# Editing a minibinder against a bacterial protein-glutamate methylesterase

The target, a bacterial protein-glutamate methylesterase: MEVLPKPEAPEGWKELAQRLPELVRTAAGLPAHRPVLKSPRRLPRIAPRVVEWILLGASTGGPGALRAFLAALPPAVQVPILVVQHIAPGFEEGLAHWLARETGRDVRVAESREQLKPGAVRLAPANAHLRLAADGTLEVDTETPPRQGHRPSVDVLFESTLALRPAHVVAVLFSGMGSDGASGLLQLKRAGAVTAVQDEASSAVFGMPKQALELGATEVALPPEELAHFVAVTCGEEG

The starting binder, an 81-residue minibinder with three helices: MSKEEKFEEVFEKVEKEGIEYLRENEDSDIDEILDLWNKALKVLSKIVEKSGNEKFEDLLERIDELFQKILFKIYERRLRR

In silico complex, binder last:
């Protein structure tokens, strides 16, 4: 089996990105697919409510979506934010640091028994589930097995708030392959939470948001910047 | 060679070239690399979804996890300079 020539410099990455779809299409025999251009949906009318927690779930293509969301979220939104991003072990600290620098928000990897302060953004560590405990502190659970192959699991985070005040939750599911988070988002919606997903046009991988839409977990599908505005309005903070 | 075997060969080659590129270009703008990769992911995921082959979905996810791992490792190295 012959090895492809190594790409050189930044142009090598650009060439790889441009060539990859054609190589896959050729190998599969699939026809070229024209992208569907969609206008953003108008923001639904949402009365402000008490929001105690913002929950975010993401996987493949998630880091860019998370950055866009957090950067667009008005600083006046001081509600604590909990994040599950599916990520390989050992790299959650780099992601947290990058998000903190790019957005100016207090982004860190979660610590067990941490009491959240206004403005905190906390990522689940790799190889552990992140939950909200009944006393409002974080639980980093290294003992429970992966949920459907994921640890951290978005569903585990979302479900952990069902025993608290789910009507005070806003939960958003971003780009990712598979279905993690879709069931938990539906349970949150049924329990009175505000729920939304990243739309297809802006998603690198429209899997997790698509599954959530198909389950009826939300009717709100928006690009990350508009999701930030939607969340801000829900929290009573308009920009 | 079957269509499935050809897909695996292409993904394996892309994985090798991408990892080497990231290592050779550790000073590159992280935002630009991530944006280009996300554009490639968007096209590939639609092609793979249309194929209906879950094996190719798993392969694409594995490659993305590896790229993210190397990308943020490079970012952390840059910060320590």
């Amino acid at each position: 089996m012959e090895v492809l020539p190594k790409p050189e410099a930044p142009e090598g990455w650009k060439e790889l990105a441009q060539r990859l779809p054609e190589l896959v299409r050729t190998a599969a025999g699939l026809p070229a697919h024209r992208p569907v251009l969609k206008s953003p949906r108008r923001l639904p009318r949402i009365a402000p409510r008490v929001v105690e927690w913002i929950l975010l779930g993401a996987s493949t293509g998630g880091p860019g979506a998370l950055r866009a969301f957090l950067a667009a979220l008005p600083p006046a939104v001081q509600v604590p934010i909990l994040v599950v991003q599916h990520i390989a072990p050992g790299f959650e600290e780099g992601l947290a640091h990058w998000l903190a620098r790019e957005t100016g928000r207090d982004v860190r990897v979660a610590e067990s028994r941490e009491q959240l302060k206004p403005g905190a953004v906390r990522l689940a560590p790799a190889n552990a589930h992140l939950r909200l405990a009944a006393d409002g502190t974080l639980e980093v659970d290294t003992e429970t097995p992966p949920r459907q192959g994921h640890r951290p699991s978005v569903d585990v985070l979302f479900e952990s708030t069902l025993a608290l005040r789910p009507a005070h939750v806003v939960a958003v599911l971003f780009s990712g392959m598979g279905s993690d988070g879709a069931s938990g988002l539906l349970q949150l919606k049924r329990a009175g939470a505000v729920t939304a997903v990243q739309d297809e046009a802006s998603s690198a991988v429209f899997g997790m948001p698509k599954q959530a839409l198909e389950l009826g977990a939300t009717e709100v599908a928006l690009p990350p910047e508009e999701l930030a505005h939607f969340v801000a309005v829900t929290c009573g903070e308009e920009g | 060679m079957s269509k499935e075997e050809k897909f695996e060969e292409v993904f394996e080659k892309v994985e090798k070239e991408g990892i080497e590129y990231l290592r050779e270009n550790e000073d590159s703008d992280i935002d630009e690399i991530l944006d280009l990769w996300n554009k490639a992911l968007k096209v590939l995921s639609k092609i793979v979804e249309k194929s209906g082959n879950e094996k190719f979905e798993d392969l694409l996810e594995r490659i993305d996890e590896l790229f993210q791992k190397i990308l943020f490792k490079i970012y952390e190295r840059r910060l320590r300079r």

The site has two parts. One is a largely hydrophobic helical stretch near the target's N-terminus, including W13, L20 and P21, which meets binder helix 1 and part of helix 2. The other includes target T60, F91, W98, M177 and residues 200–205, and meets helices 2 and 3.

All structures here are computed, and every verdict on binding is a prediction from them, not a measurement. Each mutant is built on the incumbent, the best design so far, and compared with it.

## 1. Y21K

Problem: Binder Y21, in helix 1, rests against target W13. In which direction does Y21K move predicted binding?

Solution: Downward, so the starting design stays. K21 only grazes target A28, and the binder repositions, losing the packing of its N38 and K42 against target A204. A flexible, charged lysine probably replaces an aromatic ring poorly beside tryptophan.

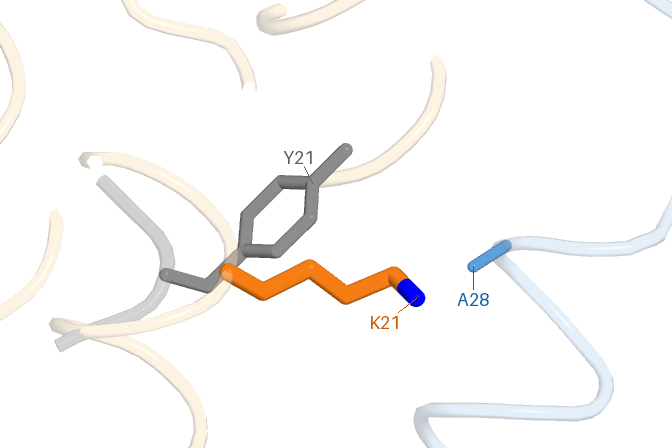
Y21K near target A28, with the old binder laid onto the new pose; the old side chain is gray, the new one orange and target residues blue. Each close-up shows one of several predicted models, with close polar atoms joined by dashes; the text goes by what most predictions agree on, which may be fewer bonds.

## 2. F67E

Problem: Binder F67, in helix 3, has no consistent target contact. What is the predicted consequence of F67E?

Solution: Greatly reduced binding. E67 hydrogen-bonds to the backbone of target G61 and touches P63, but binder K42 and S45 lose backbone hydrogen bonds to target S203 and A204. The phenylalanine may support the binder's own core, where a polar replacement would be costly.

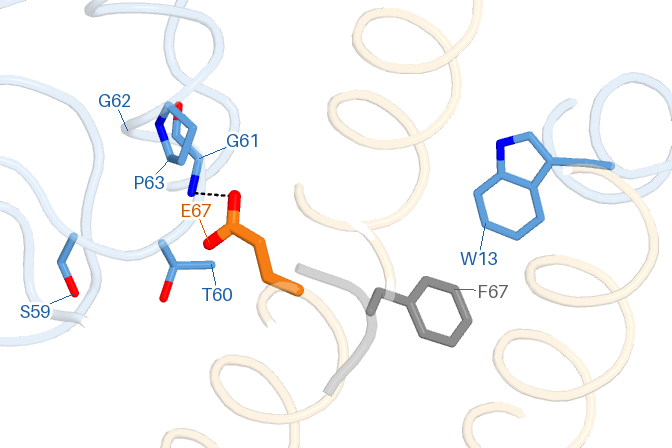
F67E with target W13 and S59 through P63.

## 3. F67Y

Problem: Consider F67Y, which adds only a hydroxyl to the same ring. Does it raise, lower or preserve predicted binding?

Solution: It lowers it sharply. Y67 reaches target W13 in an altered pose, while binder Y75 leaves target H97. Both replacements gain a contact and fare badly, suggesting that position 67 serves best as a nonpolar support.

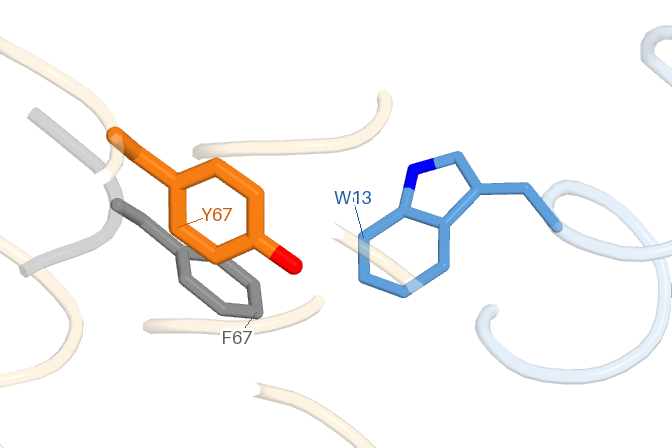
F67Y with target W13.

## 4. V10T and K73A

Problem: Binder V10, in helix 1, has no regular target partner, and K73, in helix 3, lies against target F91. How do V10T and K73A together alter predicted recognition?

Solution: Recognition worsens. T10 meets target A17, but A73 no longer reaches F91, and binder L79 parts from target H97. Losing the lysine's long hydrocarbon stem could matter, as could making position 10 polar; this pair cannot separate the two.

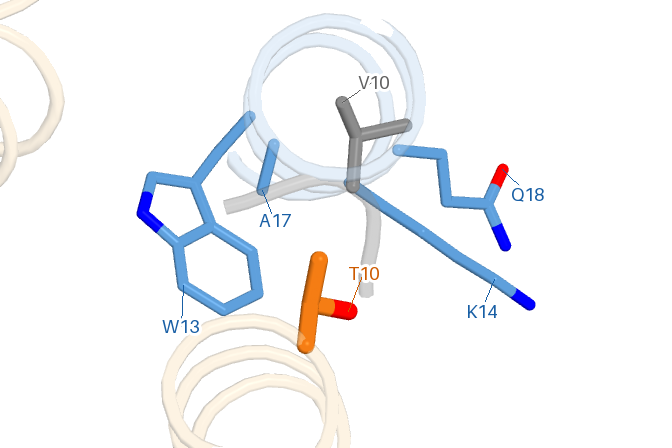
V10T with target W13, K14, A17 and Q18, the old binder laid onto the new pose.

## 5. S51K

Problem: Binder S51, in helix 2, makes no lasting target contact. Which way does predicted binding go with S51K?

Solution: Steeply downward, and the mutant cannot be placed reliably on the target. A long, charged side chain may not fit where serine does, but there are no trustworthy contacts to test that idea.

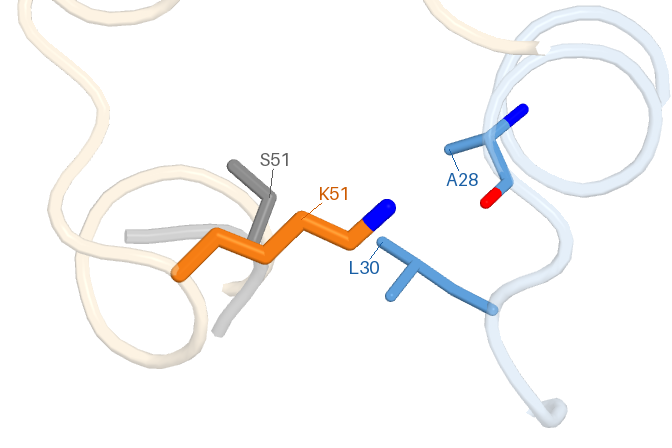
S51K with target A28 and L30, the mutant laid onto the earlier design's pose.

## 6. E9L and I47M

Problem: Binder E9, in helix 1, touches target M1, and I47, in helix 2, just brushes target V24. What do E9L and I47M mean for predicted binding?

Solution: It is essentially unaltered, and neither edit is kept. L9 has no stable partner, while M47 settles against V24. As the binder shifts, its E32 gains a salt bridge to target K14, but its Y75 and L79 leave target H97. Gains and losses may cancel.

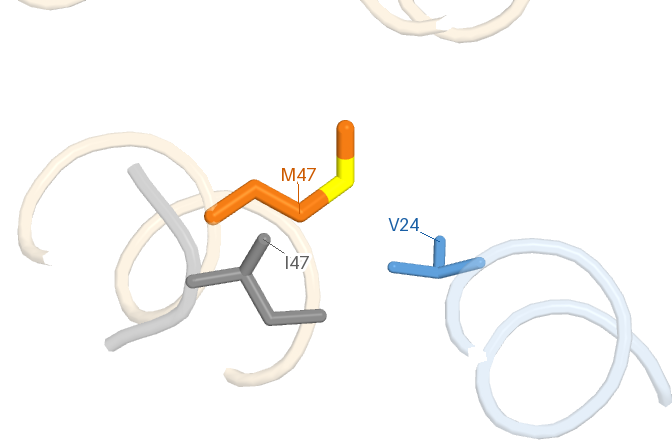
I47M with target V24, the old binder laid onto the new pose.

## 7. K42H

Problem: Binder K42, in helix 2, hydrogen-bonds to the backbone of target E200, A201, S203 and A204, and lies against A204. Does K42H raise, lower or preserve predicted binding?

Solution: It roughly preserves it, and the incumbent stays. The shorter histidine bonds to S203 and A204 but misses E200 and A201. Elsewhere, binder S45 loses its bond to A204, while binder L36 and W37 meet target W13. Either hydrogen-bond donor seems workable here, though the new packing may be compensating.

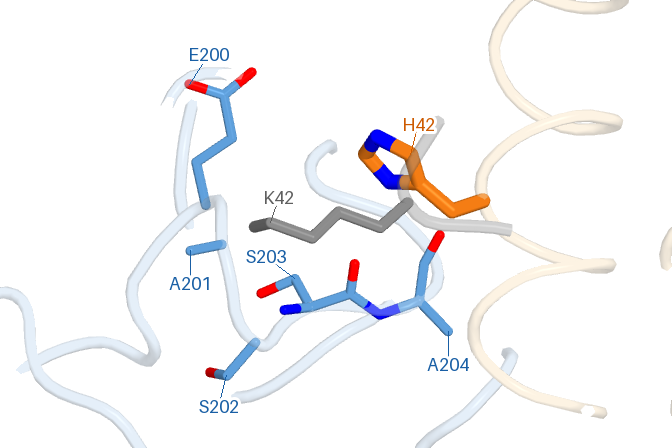
K42H with target E200 through A204.

## 8. E17P

Problem: Binder E17, in helix 1, contacts target P7. How does E17P change predicted recognition?

Solution: Recognition worsens. Binder P17 keeps no dependable contact, and the pose changes. Proline lacks the backbone NH that a helix uses for hydrogen bonding, so it probably distorts helix 1.

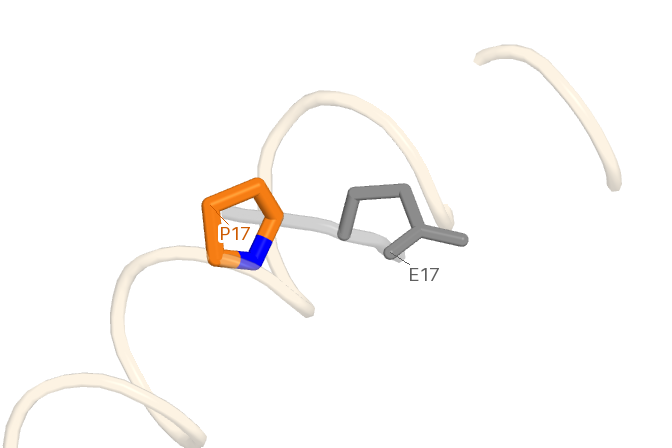
E17P, with the old binder laid onto the new pose and no target residue close enough to draw.

## 9. F7W

Problem: Binder F7, early in helix 1, has no consistent target contact. In which direction does F7W move predicted binding?

Solution: Upward, and this mutant becomes the incumbent. W7 reaches target A28, and in the adjusted pose binder K50 meets target L30, although binder Y75 leaves target H97. The larger ring plausibly spans a gap to the small alanine, extending the hydrophobic interface.

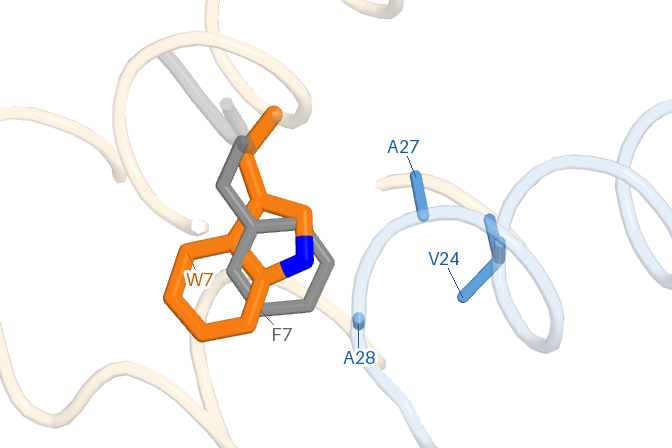
F7W with target V24, A27 and A28.

## 10. S28V and L71F

Problem: Binder S28, in the loop after helix 1, has no regular partner, and L71, in helix 3, leans on target W98. What is the predicted consequence of adding S28V and L71F?

Solution: Enhanced binding, and both edits join F7W. F71 stays on W98, while V28 shows no steady contact at this stage. The binder resettles: its Y21 meets target A9, its Q68 bonds to the backbone of target A88, and its F72 leaves W98. Binder D31 also nears the like-charged target E102. Aromatic packing may suit W98, but neither edit can be credited alone.

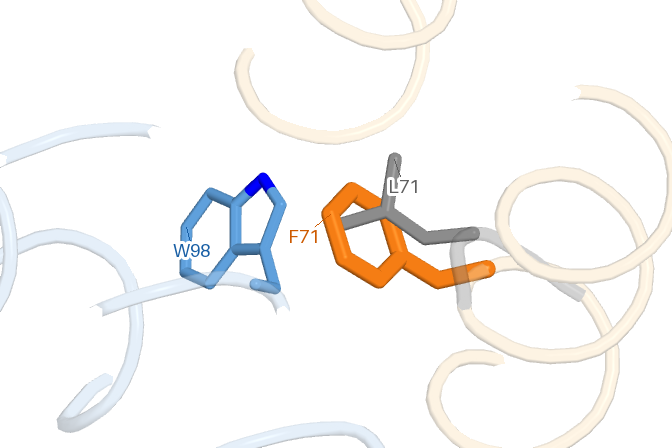
L71F with target W98.

## 11. D64N

Problem: Binder D64, in helix 3, sits against target T60. Does D64N raise, lower or preserve predicted binding?

Solution: It raises it, and the edit is carried forward. N64 still touches T60, and binder Q68 loses its bond to target A88, so the contacts do not explain the gain. A neutral amide may be cheaper than a carboxylate to shield from water beside this uncharged loop.

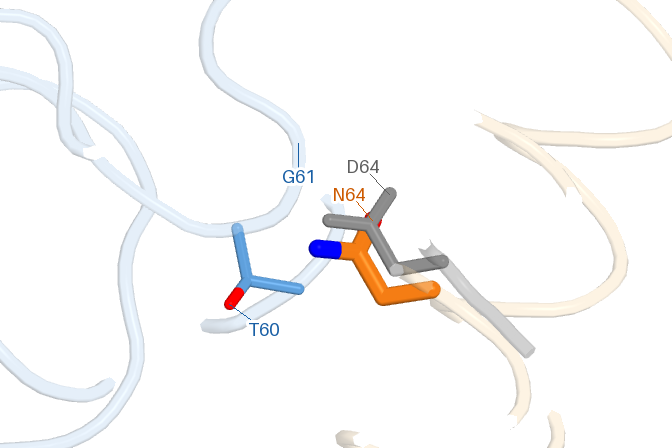
D64N with target T60 and G61.

## 12. K6R and G18A

Problem: In helix 1, binder K6 lies against target A27, and G18 lightly touches target W13 and L16. How do K6R and G18A alter predicted recognition?

Solution: Recognition worsens greatly. R6 merely skims target K14, and A18 holds no contact. Binder W7 trades target A28 for W13, binder V10 leaves target V24, and binder Y21 loses a hydrogen bond to the backbone of target A9. Helix 1 seems displaced, perhaps by an added methyl where space is tight, though arginine could equally be responsible.

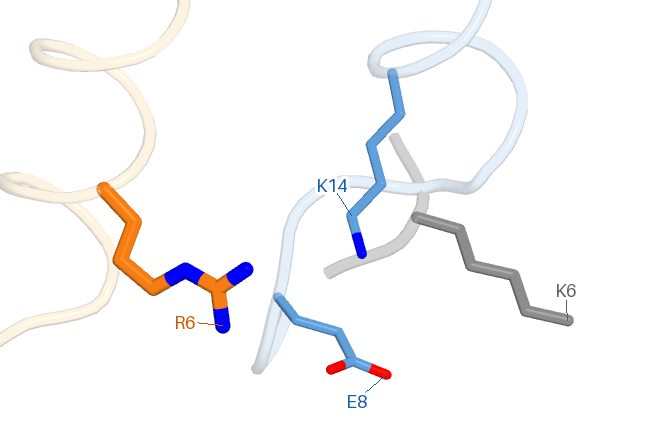
K6R with target E8 and K14, the old binder laid onto the new pose.

## 13. V43A

Problem: Binder V43, in helix 2, nestles among target L20, P21 and V24. Which way does V43A send predicted binding?

Solution: Downward. A43 retains only P21, and binder W7, V10 and Y21 lose the same contacts as in the previous mutant. Valine's branches probably fill this hydrophobic patch and help hold the target's helix against binder helix 1.

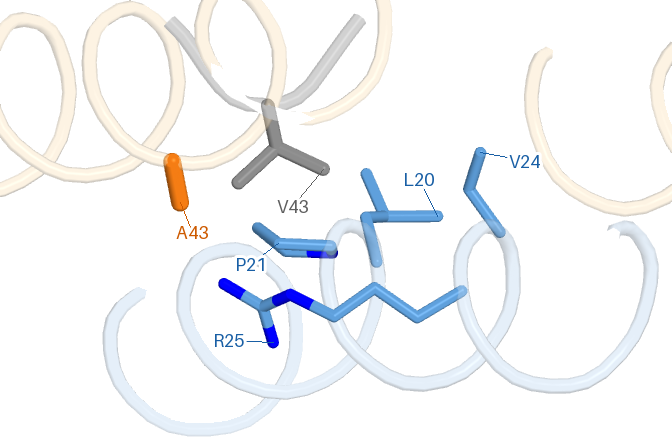
V43A with target L20, P21, V24 and R25.

## 14. E32Y and K39W

Problem: In helix 2, binder E32 touches target W13 and forms a salt bridge with K14, while binder K39 grazes target A17. What follows for predicted binding from E32Y and K39W?

Solution: Reduced binding. Y32 meets target P10, and W39 covers target A17 and P21, but the salt bridge goes, as do those same helix 1 contacts. Lost charge pairing, added bulk or both may be to blame.

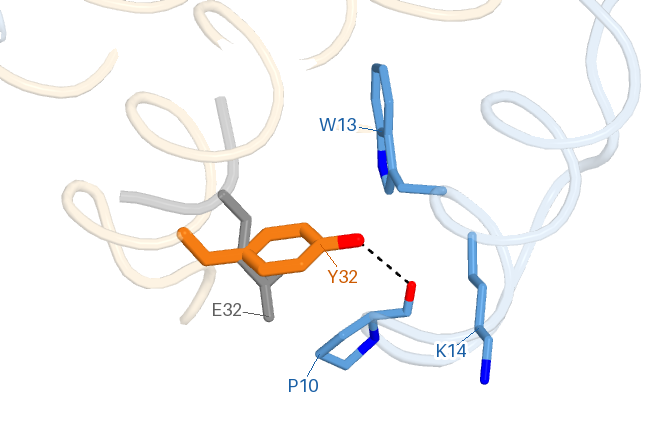
E32Y with target P10, W13 and K14.

## 15. L41Y and K50R

Problem: In helix 2, binder L41 contacts target T60 and A204, and binder K50 contacts target L30. Do L41Y and K50R raise, lower or preserve predicted binding?

Solution: They lower it drastically, and no credible placement emerges. Tyrosine might be too large between the two target loops, but that is conjecture, and the arginine is not tested separately.

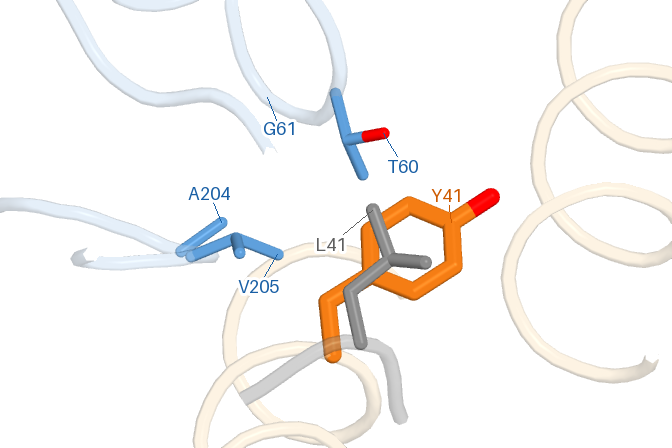
L41Y with target T60, G61, A204 and V205.

## What this target wants

The best design is mutant 11, carrying F7W, S28V, D64N and L71F. Its modelled interface is confident, and its predicted binding is far better than the starting design's.

Final sequence: MSKEEKWEEVFEKVEKEGIEYLRENEDVDIDEILDLWNKALKVLSKIVEKSGNEKFEDLLERINELFQKIFFKIYERRLRR

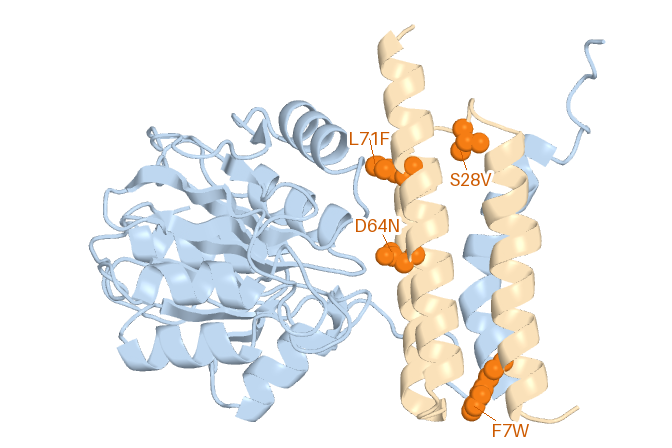
The final complex, with the target pale blue, the binder pale orange and side chains that differ from the start as orange spheres.

Along the target's N-terminal stretch, the predictions favor a continuous hydrophobic surface. Binder W7 supplies a large ring for target A28, V43 a branched side chain for target L20, P21 and V24, and Y21 an aromatic partner for target W13. In the final model, binder V28 also reaches W13, and binder E32 pairs with target K14.

Across the rest of the site, they favor a neutral amide at binder position 64 beside target T60, with leucine retained at 41. Hydrogen-bond donors at binder 42 and 45 engage the target backbone around A204, and binder E49 pairs with target K210. Aromatic binder residues F71, F72 and Y75 cover the target patch formed by F91, L95 and W98, though none is tested alone.

The predictions argue against polar replacements for binder F67, lysine at 21 or 51, proline at 17, and trimming V43 to alanine. They also disfavor new contacts that come at the cost of those seating helix 1.